Mutations in a nanobody and their predicted effects on binding to a CHY-type domain

The target was a CHY-type domain-containing protein from leotiomyceta.

Target sequence: MTSSPPVVHGVDVTPSTQCAHWHSSLDIIAIKHACCRKFYACIGCHDACEDHRSAVWLKTQRDERAVLCGRCRHVLRVDEYLACGSRCVRCNAAFNPGCKNHWSMYFEMEREPTQSLPPDCSTPGREGGC

Starting nanobody, numbered sequentially along the chain: QLQLVETGGGLVKPGGSLRLSCVVSIFTIGNLIMAWVRQAPGKELEWVSTILAVRGRTYYEDSVRGRFTISTDNAKNTLYLQMSSLKPEDTAVYYCARMKSFEDRDPENFGPWGQGTQVTVSS

Folding the sequences together gives this model.
């Protein structure tokens, strides 16, 4: 018995999981959100479609399969993704390395300064990603 | 929960101007598809304008194009509608709302809604 590929939610989501917020050739991951267990192409897609604040995967949840490669549809565990050097562990497709600037929106990270709102995708000078 | 608060409505003479504001909670406004929608007395809701600020995409209903400007101030997490050359036909309650897609103007694609702000254009 085979499982179906996950559905990726968001705005203008492509088969490679780009979206209206991030549409470069490197914007090919989607992340399952801890709060609702749905894959979204980016945090902006989650916030565009949901009424609740996004929750992070806790450090105790890093074995959850939560990061979809839009190239080969392999689902990485959180711990695999954080260690992958912005490349798919299965197909070696390059991911947008700028996504690491937004990891704290998806994953519990080491102690950091407090932020009141998610990073704005429109911030000048950023290459972006998820 | 996502909350929206509109202000800036009022009574203005034809040809006048107003700026509506909508303060958005919990989410970064630049990542949302934000819209202004209005309802004239006895009429159905009418979509007015849409913005996705992070991509610089703006859209306007034909009757307001050239007269209304939608924008955001991301530092204040605030959506604006600058209205100029106002006409009596623009009289309505104006709502800000988050849209869930650009193309589906069904009311269930909008929400949550703000409380609305009254704009009255009369001599």
């Amino acid at each position: 018995m085979t499982s179906s590929p996950p559905v990726v939610h968001g705005v203008d989501v492509t088969p490679s999981t780009q979206c209206a917020h991030w549409h470069s050739s490197l914007d090919i991951i989607a992340i399952k959100h801890a709060c609702c267990r749905k894959f979204y192409a980016c945090i902006g897609c989650h916030d565009a479609c949901e009424d609740h604040r996004s929750a992070v995967w806790l450090k105790t949840q890093r074995d959850e399969r939560a990061v979809l490669c839009g190239r080969c549809r392999h689902v990485l565990r959180v711990d695999e993704y954080l260690a992958c050097g912005s490349r798919c562990v299965r197909c070696n497709a390059a991911f947008n390395p700028g996504c690491k600037n937004h990891w704290s929106m998806y994953f519990e990270m080491e102690r950091e300064p407090t932020q009141s709102l998610p990073p704005d995708c429109s911030t000048p000078g950023r290459e972006g990603g998820c | 929960q996502l909350q929206l608060v509109e202000t800036g409505g009022g009574l203005v003479k034809p040809g006048g101007s107003l700026r509506l504001s909508c303060v958005v909670s919990i989410f970064t406004i630049g990542n949302l598809i934000m819209a202004w929608v209005r309802q004239a007395p006895g009429k159905e809701l009418e979509w007015v304008s849409t913005i996705l600020a992070v991509r610089g995409r703006t859209y306007y209903e034909d009757s307001v194009r050239g007269r209304f400007t939608i924008s955001t101030d991301n530092a204040k997490n605030t959506l604006y509608l600058q209205m100029s050359s106002l006409k009596p036909e623009d009289t309505a309650v104006y709502y800000c709302a988050r849209m869930k897609s650009f193309e589906d103007r069904d009311p269930e694609n909008f929400g949550p809604w703000g409380q609305g702000t009254q704009v009255t254009v009369s001599s």

Binding was never measured, and all structures and effects described here are computed predictions.

The first step introduced G30R/R98W/F102L/G111S, and predicted binding moved sharply downward. In the parent, Arg98 of CDR3 hydrogen-bonded to the target backbone at Asp47, Ala48 and Glu50 and formed a salt bridge with Asp51. The mutant could not be placed reliably. Tryptophan probably suited this acidic site poorly, although any of the four mutations could have contributed.

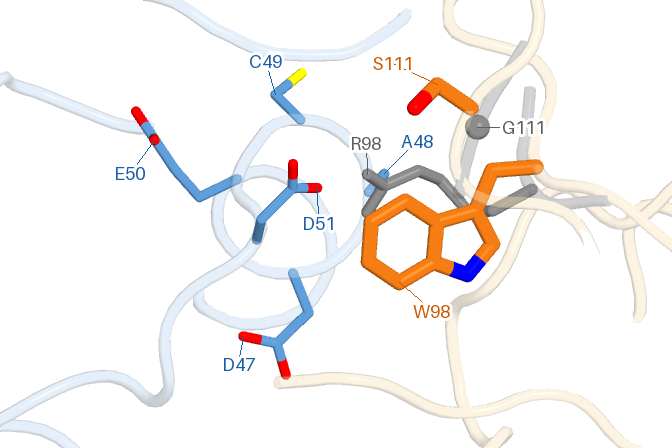
R98W/G111S laid onto the parent's pose, with old side chains in gray, new ones in orange and target residues Asp47 to Asp51 in blue. Dashes in these pictures mark polar contacts in a single prediction; the discussion ignores those that don't recur across predictions.

After N31Y/K100L, binding was predicted to be much weaker. Asn31 of CDR1 had hydrogen-bonded through its backbone to target His21 and rested against Gly44 and Cys121, whereas Lys100 of CDR3 had only grazed the target. No dependable complex emerged, and the two effects could not be separated.

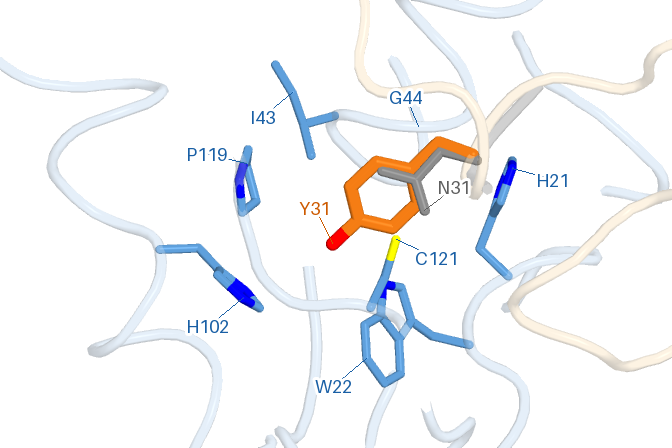
N31Y near target His21, Trp22, Gly44 and Cys121.

Compared with the parent, R98K was predicted to bind far better, and it became the new parent. Lysine kept the hydrogen bonds to the target backbone and the salt bridge with Asp51, while giving up the packing on Ala48. Binder Asn31 also gained a hydrogen bond to the backbone of target Pro119. The compact amine may have fitted this helix end better than arginine's broad tip, but the contacts hardly explained so large a gain.

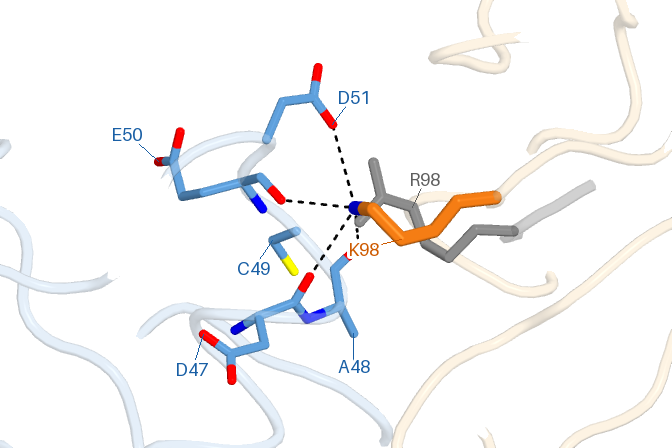
R98K beside target residues Asp47 to Asp51.

The N31D/R55N mutant showed greatly diminished predicted binding, with no reliable placement. The parent's Asn31 had contacted target His21, Gly44, Pro119 and Cys121, and its Arg55, in CDR2, had reached target Ala20 and His23. Both mutations made the binder more negative, which may have been unfavorable near an acidic surface.

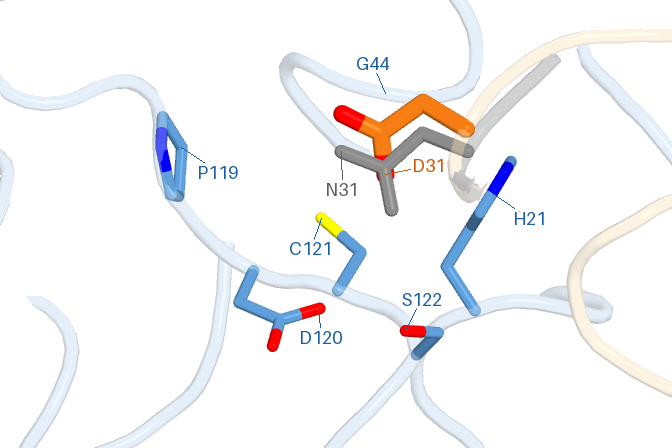
N31D with target His21, Gly44 and Pro119 to Ser122.

Swapping in L32Y/R55Y/K98P/G111D left a far weaker predicted binder whose position was unresolved. Proline could not supply the hydrogen bonds or charge of binder Lys98, and the new Asp111 risked repulsion from target Asp51. Contacts from binder Leu32 to target Asp47 and from binder Arg55 to target His23 were also at stake, so no single cause could be assigned.

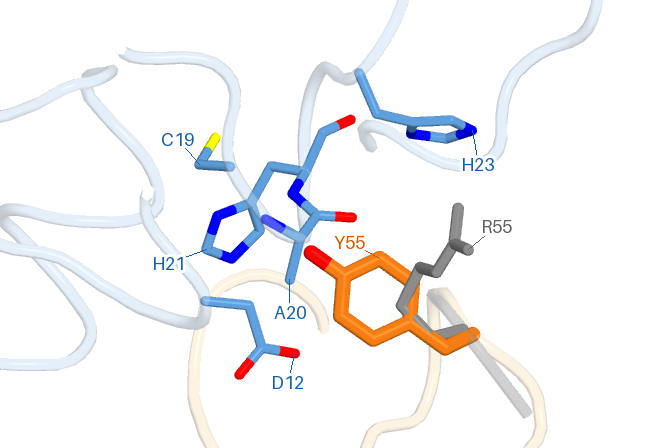
R55Y laid onto the parent's pose near target Asp12, Ala20, His21 and His23.

With F27Y/N31W/R55D/F102L, predicted binding moved upward, and all four mutations were carried forward. Binder Trp31 kept its backbone hydrogen bond to target His21 and lay against His21, Trp22, Ile43, Gly44 and Pro124. Also in CDR1, Tyr27 added a hydrogen bond to the backbone of target His52. In CDR2, Asp55 made no lasting contact, but Leu52 and Val54 gained packing on target Val11 and Ala20, respectively. Leu102 of CDR3 only brushed Val11, on which phenylalanine had packed. The broad indole plausibly helped offset the losses, though it was not tested alone.

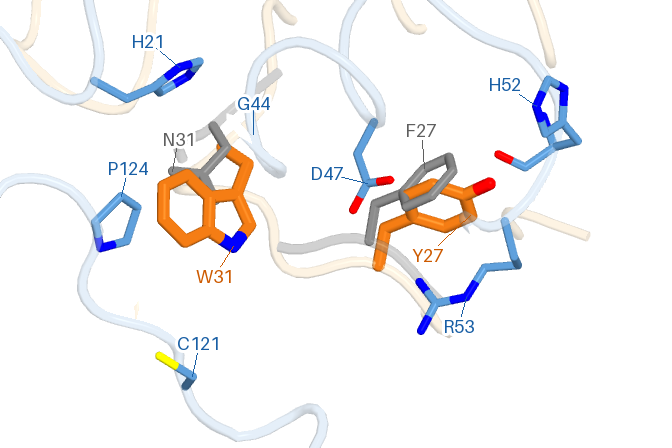
F27Y/N31W with target His21, Gly44, Asp47, His52 and Pro124.

Binding after T28Y/G111H was predicted to be stronger, and this variant became the parent. In CDR3, His111 packed against and hydrogen-bonded to target Asp51, which glycine had scarcely reached. In CDR1, Tyr28 lost threonine's contact with target Ser122, while Tyr27 traded packing on target Asp47 and Arg53 for a hydrogen bond to Asp47. The histidine offered the more direct explanation, but the mutations were not separated.

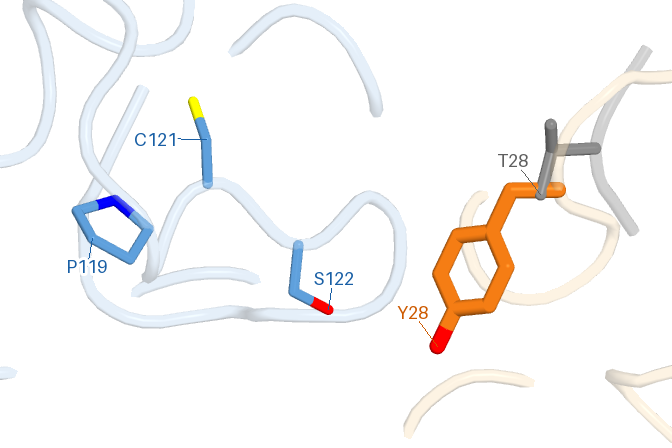
T28Y near target Pro119, Cys121 and Ser122.

Set against this parent, L52G/L102I fared far worse in the prediction and gave no trustworthy complex. Both binder leucines had by now been resting on target Val11. Removing one side chain and moving the branch point of the other probably disrupted the hydrophobic cover over that loop residue.

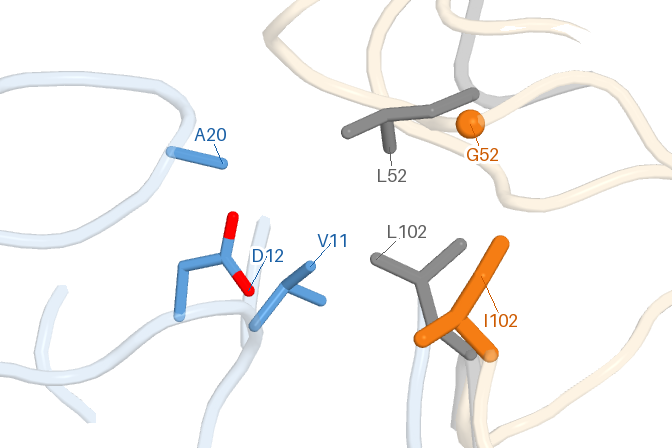
L52G/L102I laid onto the parent's pose near target Val11, Asp12 and Ala20.

In the R57S mutant, predicted binding was greatly diminished. Arg57 of CDR2 had formed a salt bridge with target Asp12, whereas serine made no persistent contact. Binder Leu52 and Leu102 also lost their packing on target Val11. As the only mutation, it pointed to a need for a long, positive side chain here.

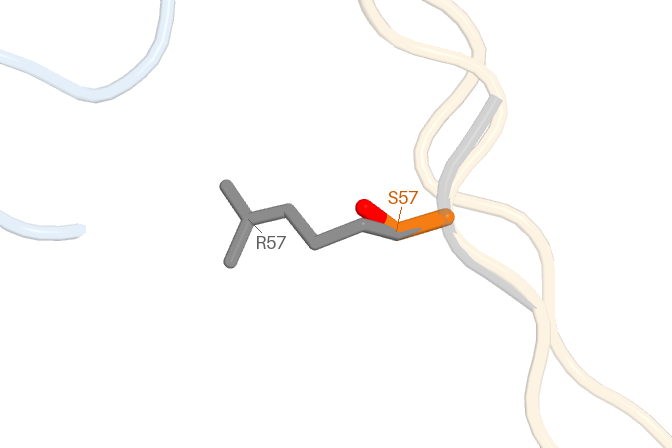
R57S, with the parent laid onto the mutant's pose.

Introducing Y27I/L32I/R57Y/K100E produced a much weaker predicted binder with no settled placement. The mutations removed the side chains that linked binder Tyr27, Arg57 and Lys100 to target Asp47, Asp12 and Asp51, respectively; binder Leu32 had made only marginal contact. Losing both salt bridges, with a charge reversal beside Asp51, was a likely cause.

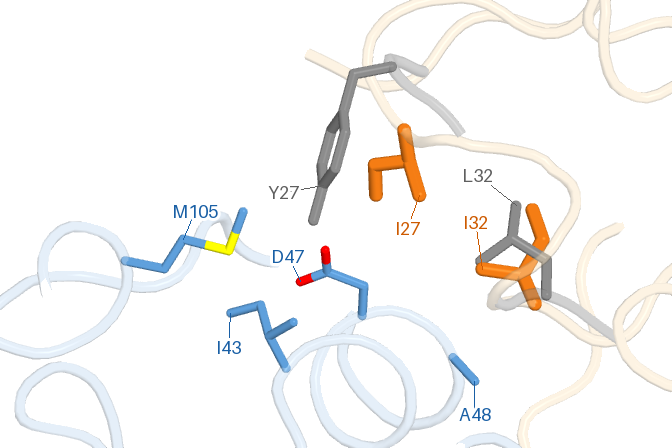
Y27I/L32I laid onto the parent's pose near target Ile43, Asp47 and Ala48.

For Y27H/G30K/V54L/L102E, predicted binding fell steeply, and the arrangement of the complex was uncertain. Binder Val54 had packed on target Ala20 and His21, and binder Leu102 on target Val11. A glutamate beside the nonpolar Val11 and acidic Asp12 seemed a poor match, although the other mutations may also have mattered.

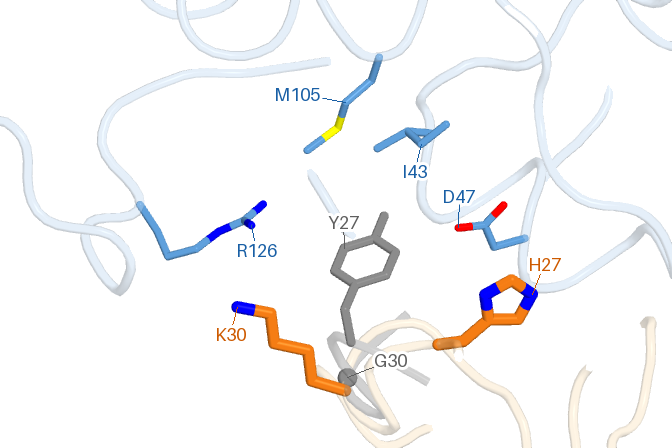
Y27H/G30K laid onto the parent's pose near target Ile43, Asp47, Met105 and Arg126.

After G30H/L32Y/R57H/K100L, modelled binding was far weaker, and no reliable contacts could be read. The parent's Gly30 and Leu32 had hardly met the target, so the simplest inference was that the binder missed the salt bridges of Arg57 and Lys100. Neither a mostly neutral histidine nor a leucine would readily replace them.

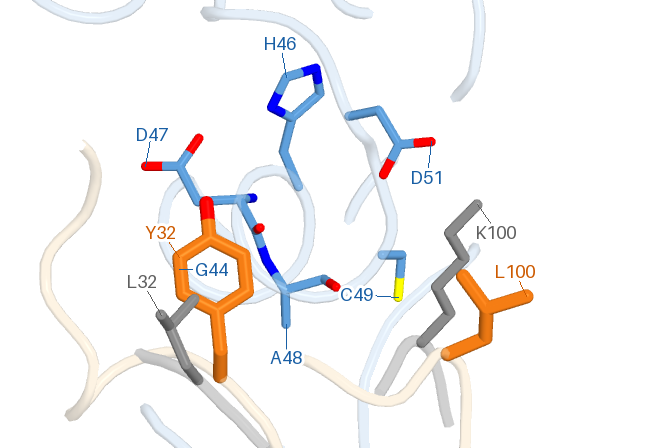
L32Y/K100L laid onto the parent's pose near target Asp47, Ala48, Cys49 and Asp51.

Relative to the parent, the reversion K98R was predicted to bind worse. Arginine kept the hydrogen bonds to the target backbone at Asp47 and Ala48, lost the one at Glu50, and gained a salt bridge with Asp51. Lysine was thus preferred in two backgrounds, suggesting that fit mattered as well as charge.

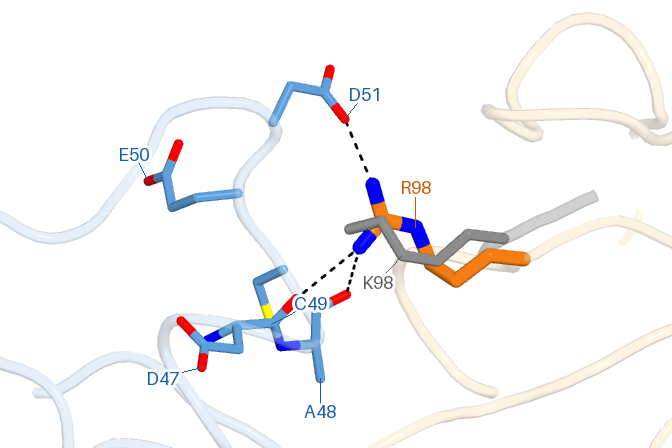
K98R beside target residues Asp47 to Asp51.

The W31Y/K98R/M99Q/H111G mutant had diminished predicted binding. Binder Tyr31 retained contact with target His21 and Gly44 and reached Cys121, but no longer covered Trp22 or Ile43. Binder Gly111 gave up the hydrogen bond to target Asp51, while binder position 99 stayed at the fringe of the interface. These losses and the less favored arginine could each have contributed.

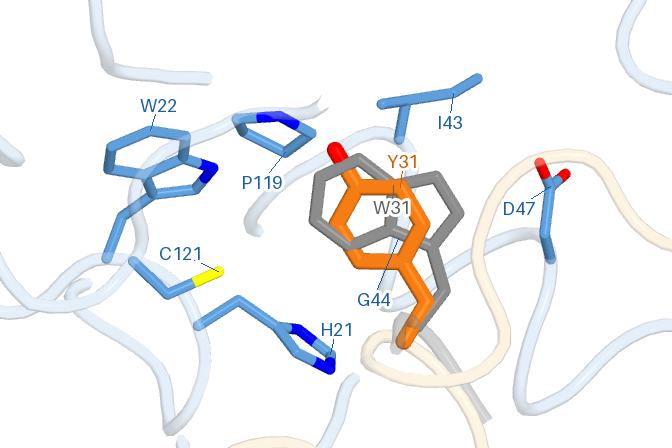
W31Y with target His21, Trp22, Ile43, Gly44 and Cys121.

Swapping in R57T left a far weaker predicted binder. The salt bridge to target Asp12 disappeared, as did the hydrogen bond from binder Tyr27 to target Asp47. Like serine, threonine apparently lacked the reach and charge to stand in for arginine.

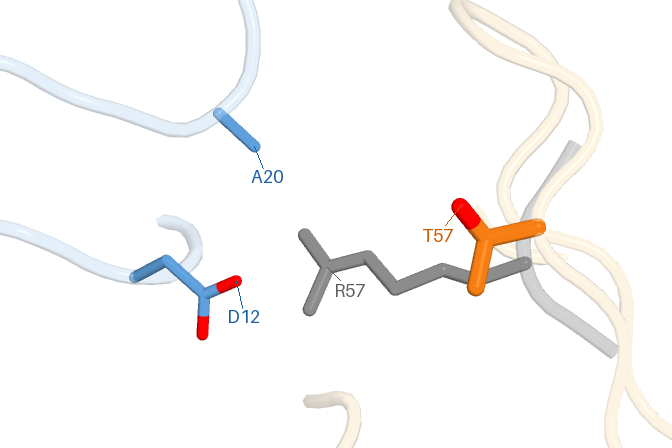
R57T near target Asp12 and Ala20.

With G30I, predicted binding moved in neither direction appreciably, and the parent was retained. Isoleucine in CDR1 packed on target Pro124, whereas glycine had only skimmed target His21. Binder Tyr28 gained a hydrogen bond to the backbone of target Leu117, but binder Tyr27 exchanged its hydrogen bond to target Asp47 for packing. The gains and loss may have cancelled.

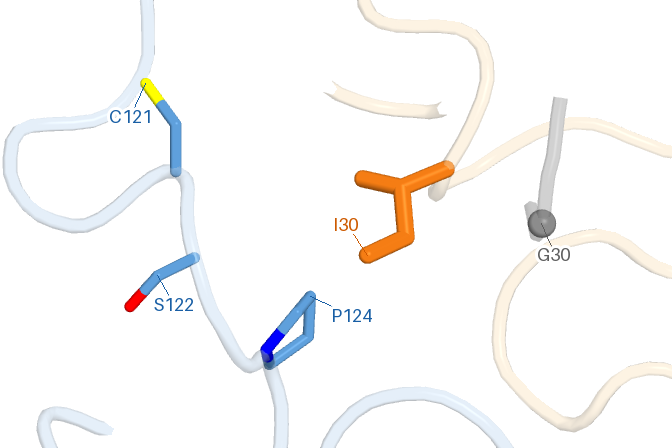
G30I near target Cys121, Ser122 and Pro124.

The best design was therefore that of the seventh step, carrying F27Y/T28Y/N31W/R55D/R98K/F102L/G111H. It was predicted to bind far better than the starting nanobody, through a confidently modelled interface.

Final sequence: QLQLVETGGGLVKPGGSLRLSCVVSIYYIGWLIMAWVRQAPGKELEWVSTILAVDGRTYYEDSVRGRFTISTDNAKNTLYLQMSSLKPEDTAVYYCAKMKSLEDRDPENFHPWGQGTQVTVSS

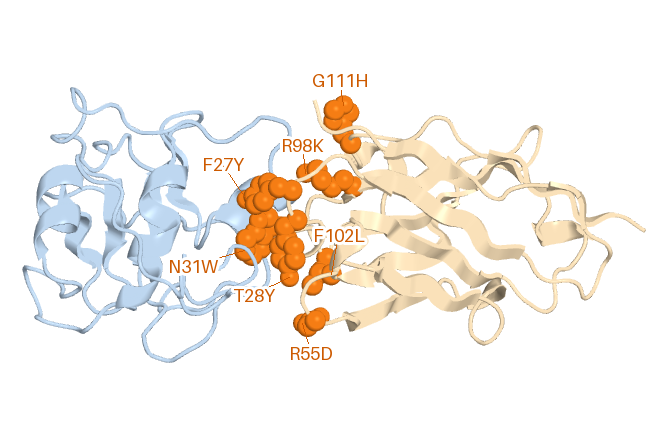
The final complex, with the target in pale blue, the binder in pale orange and side chains that differ from the start as orange spheres.

Overall, the predictions favored a binder that met the target's acidic residues with positive charges and hydrogen-bond donors. The clearest evidence, from single mutations, supported binder Arg57 against target Asp12, and lysine over arginine at binder position 98 against the target backbone at Asp47, Ala48 and Glu50. Combined mutations gave more tentative support to binder Lys100 and His111 at target Asp51, and to binder Tyr27 at target Asp47. They also favored a large aromatic residue, Trp31, across target His21, Trp22, Ile43 and Gly44, and nonpolar side chains at binder positions 52 and 102, which joined the unchanged Ile33 around target Val11. The predictions disfavored short polar residues at binder position 57 and, less certainly, removing the positive charge at 98 or 100, uncovering target Val11, or placing an acidic side chain against it.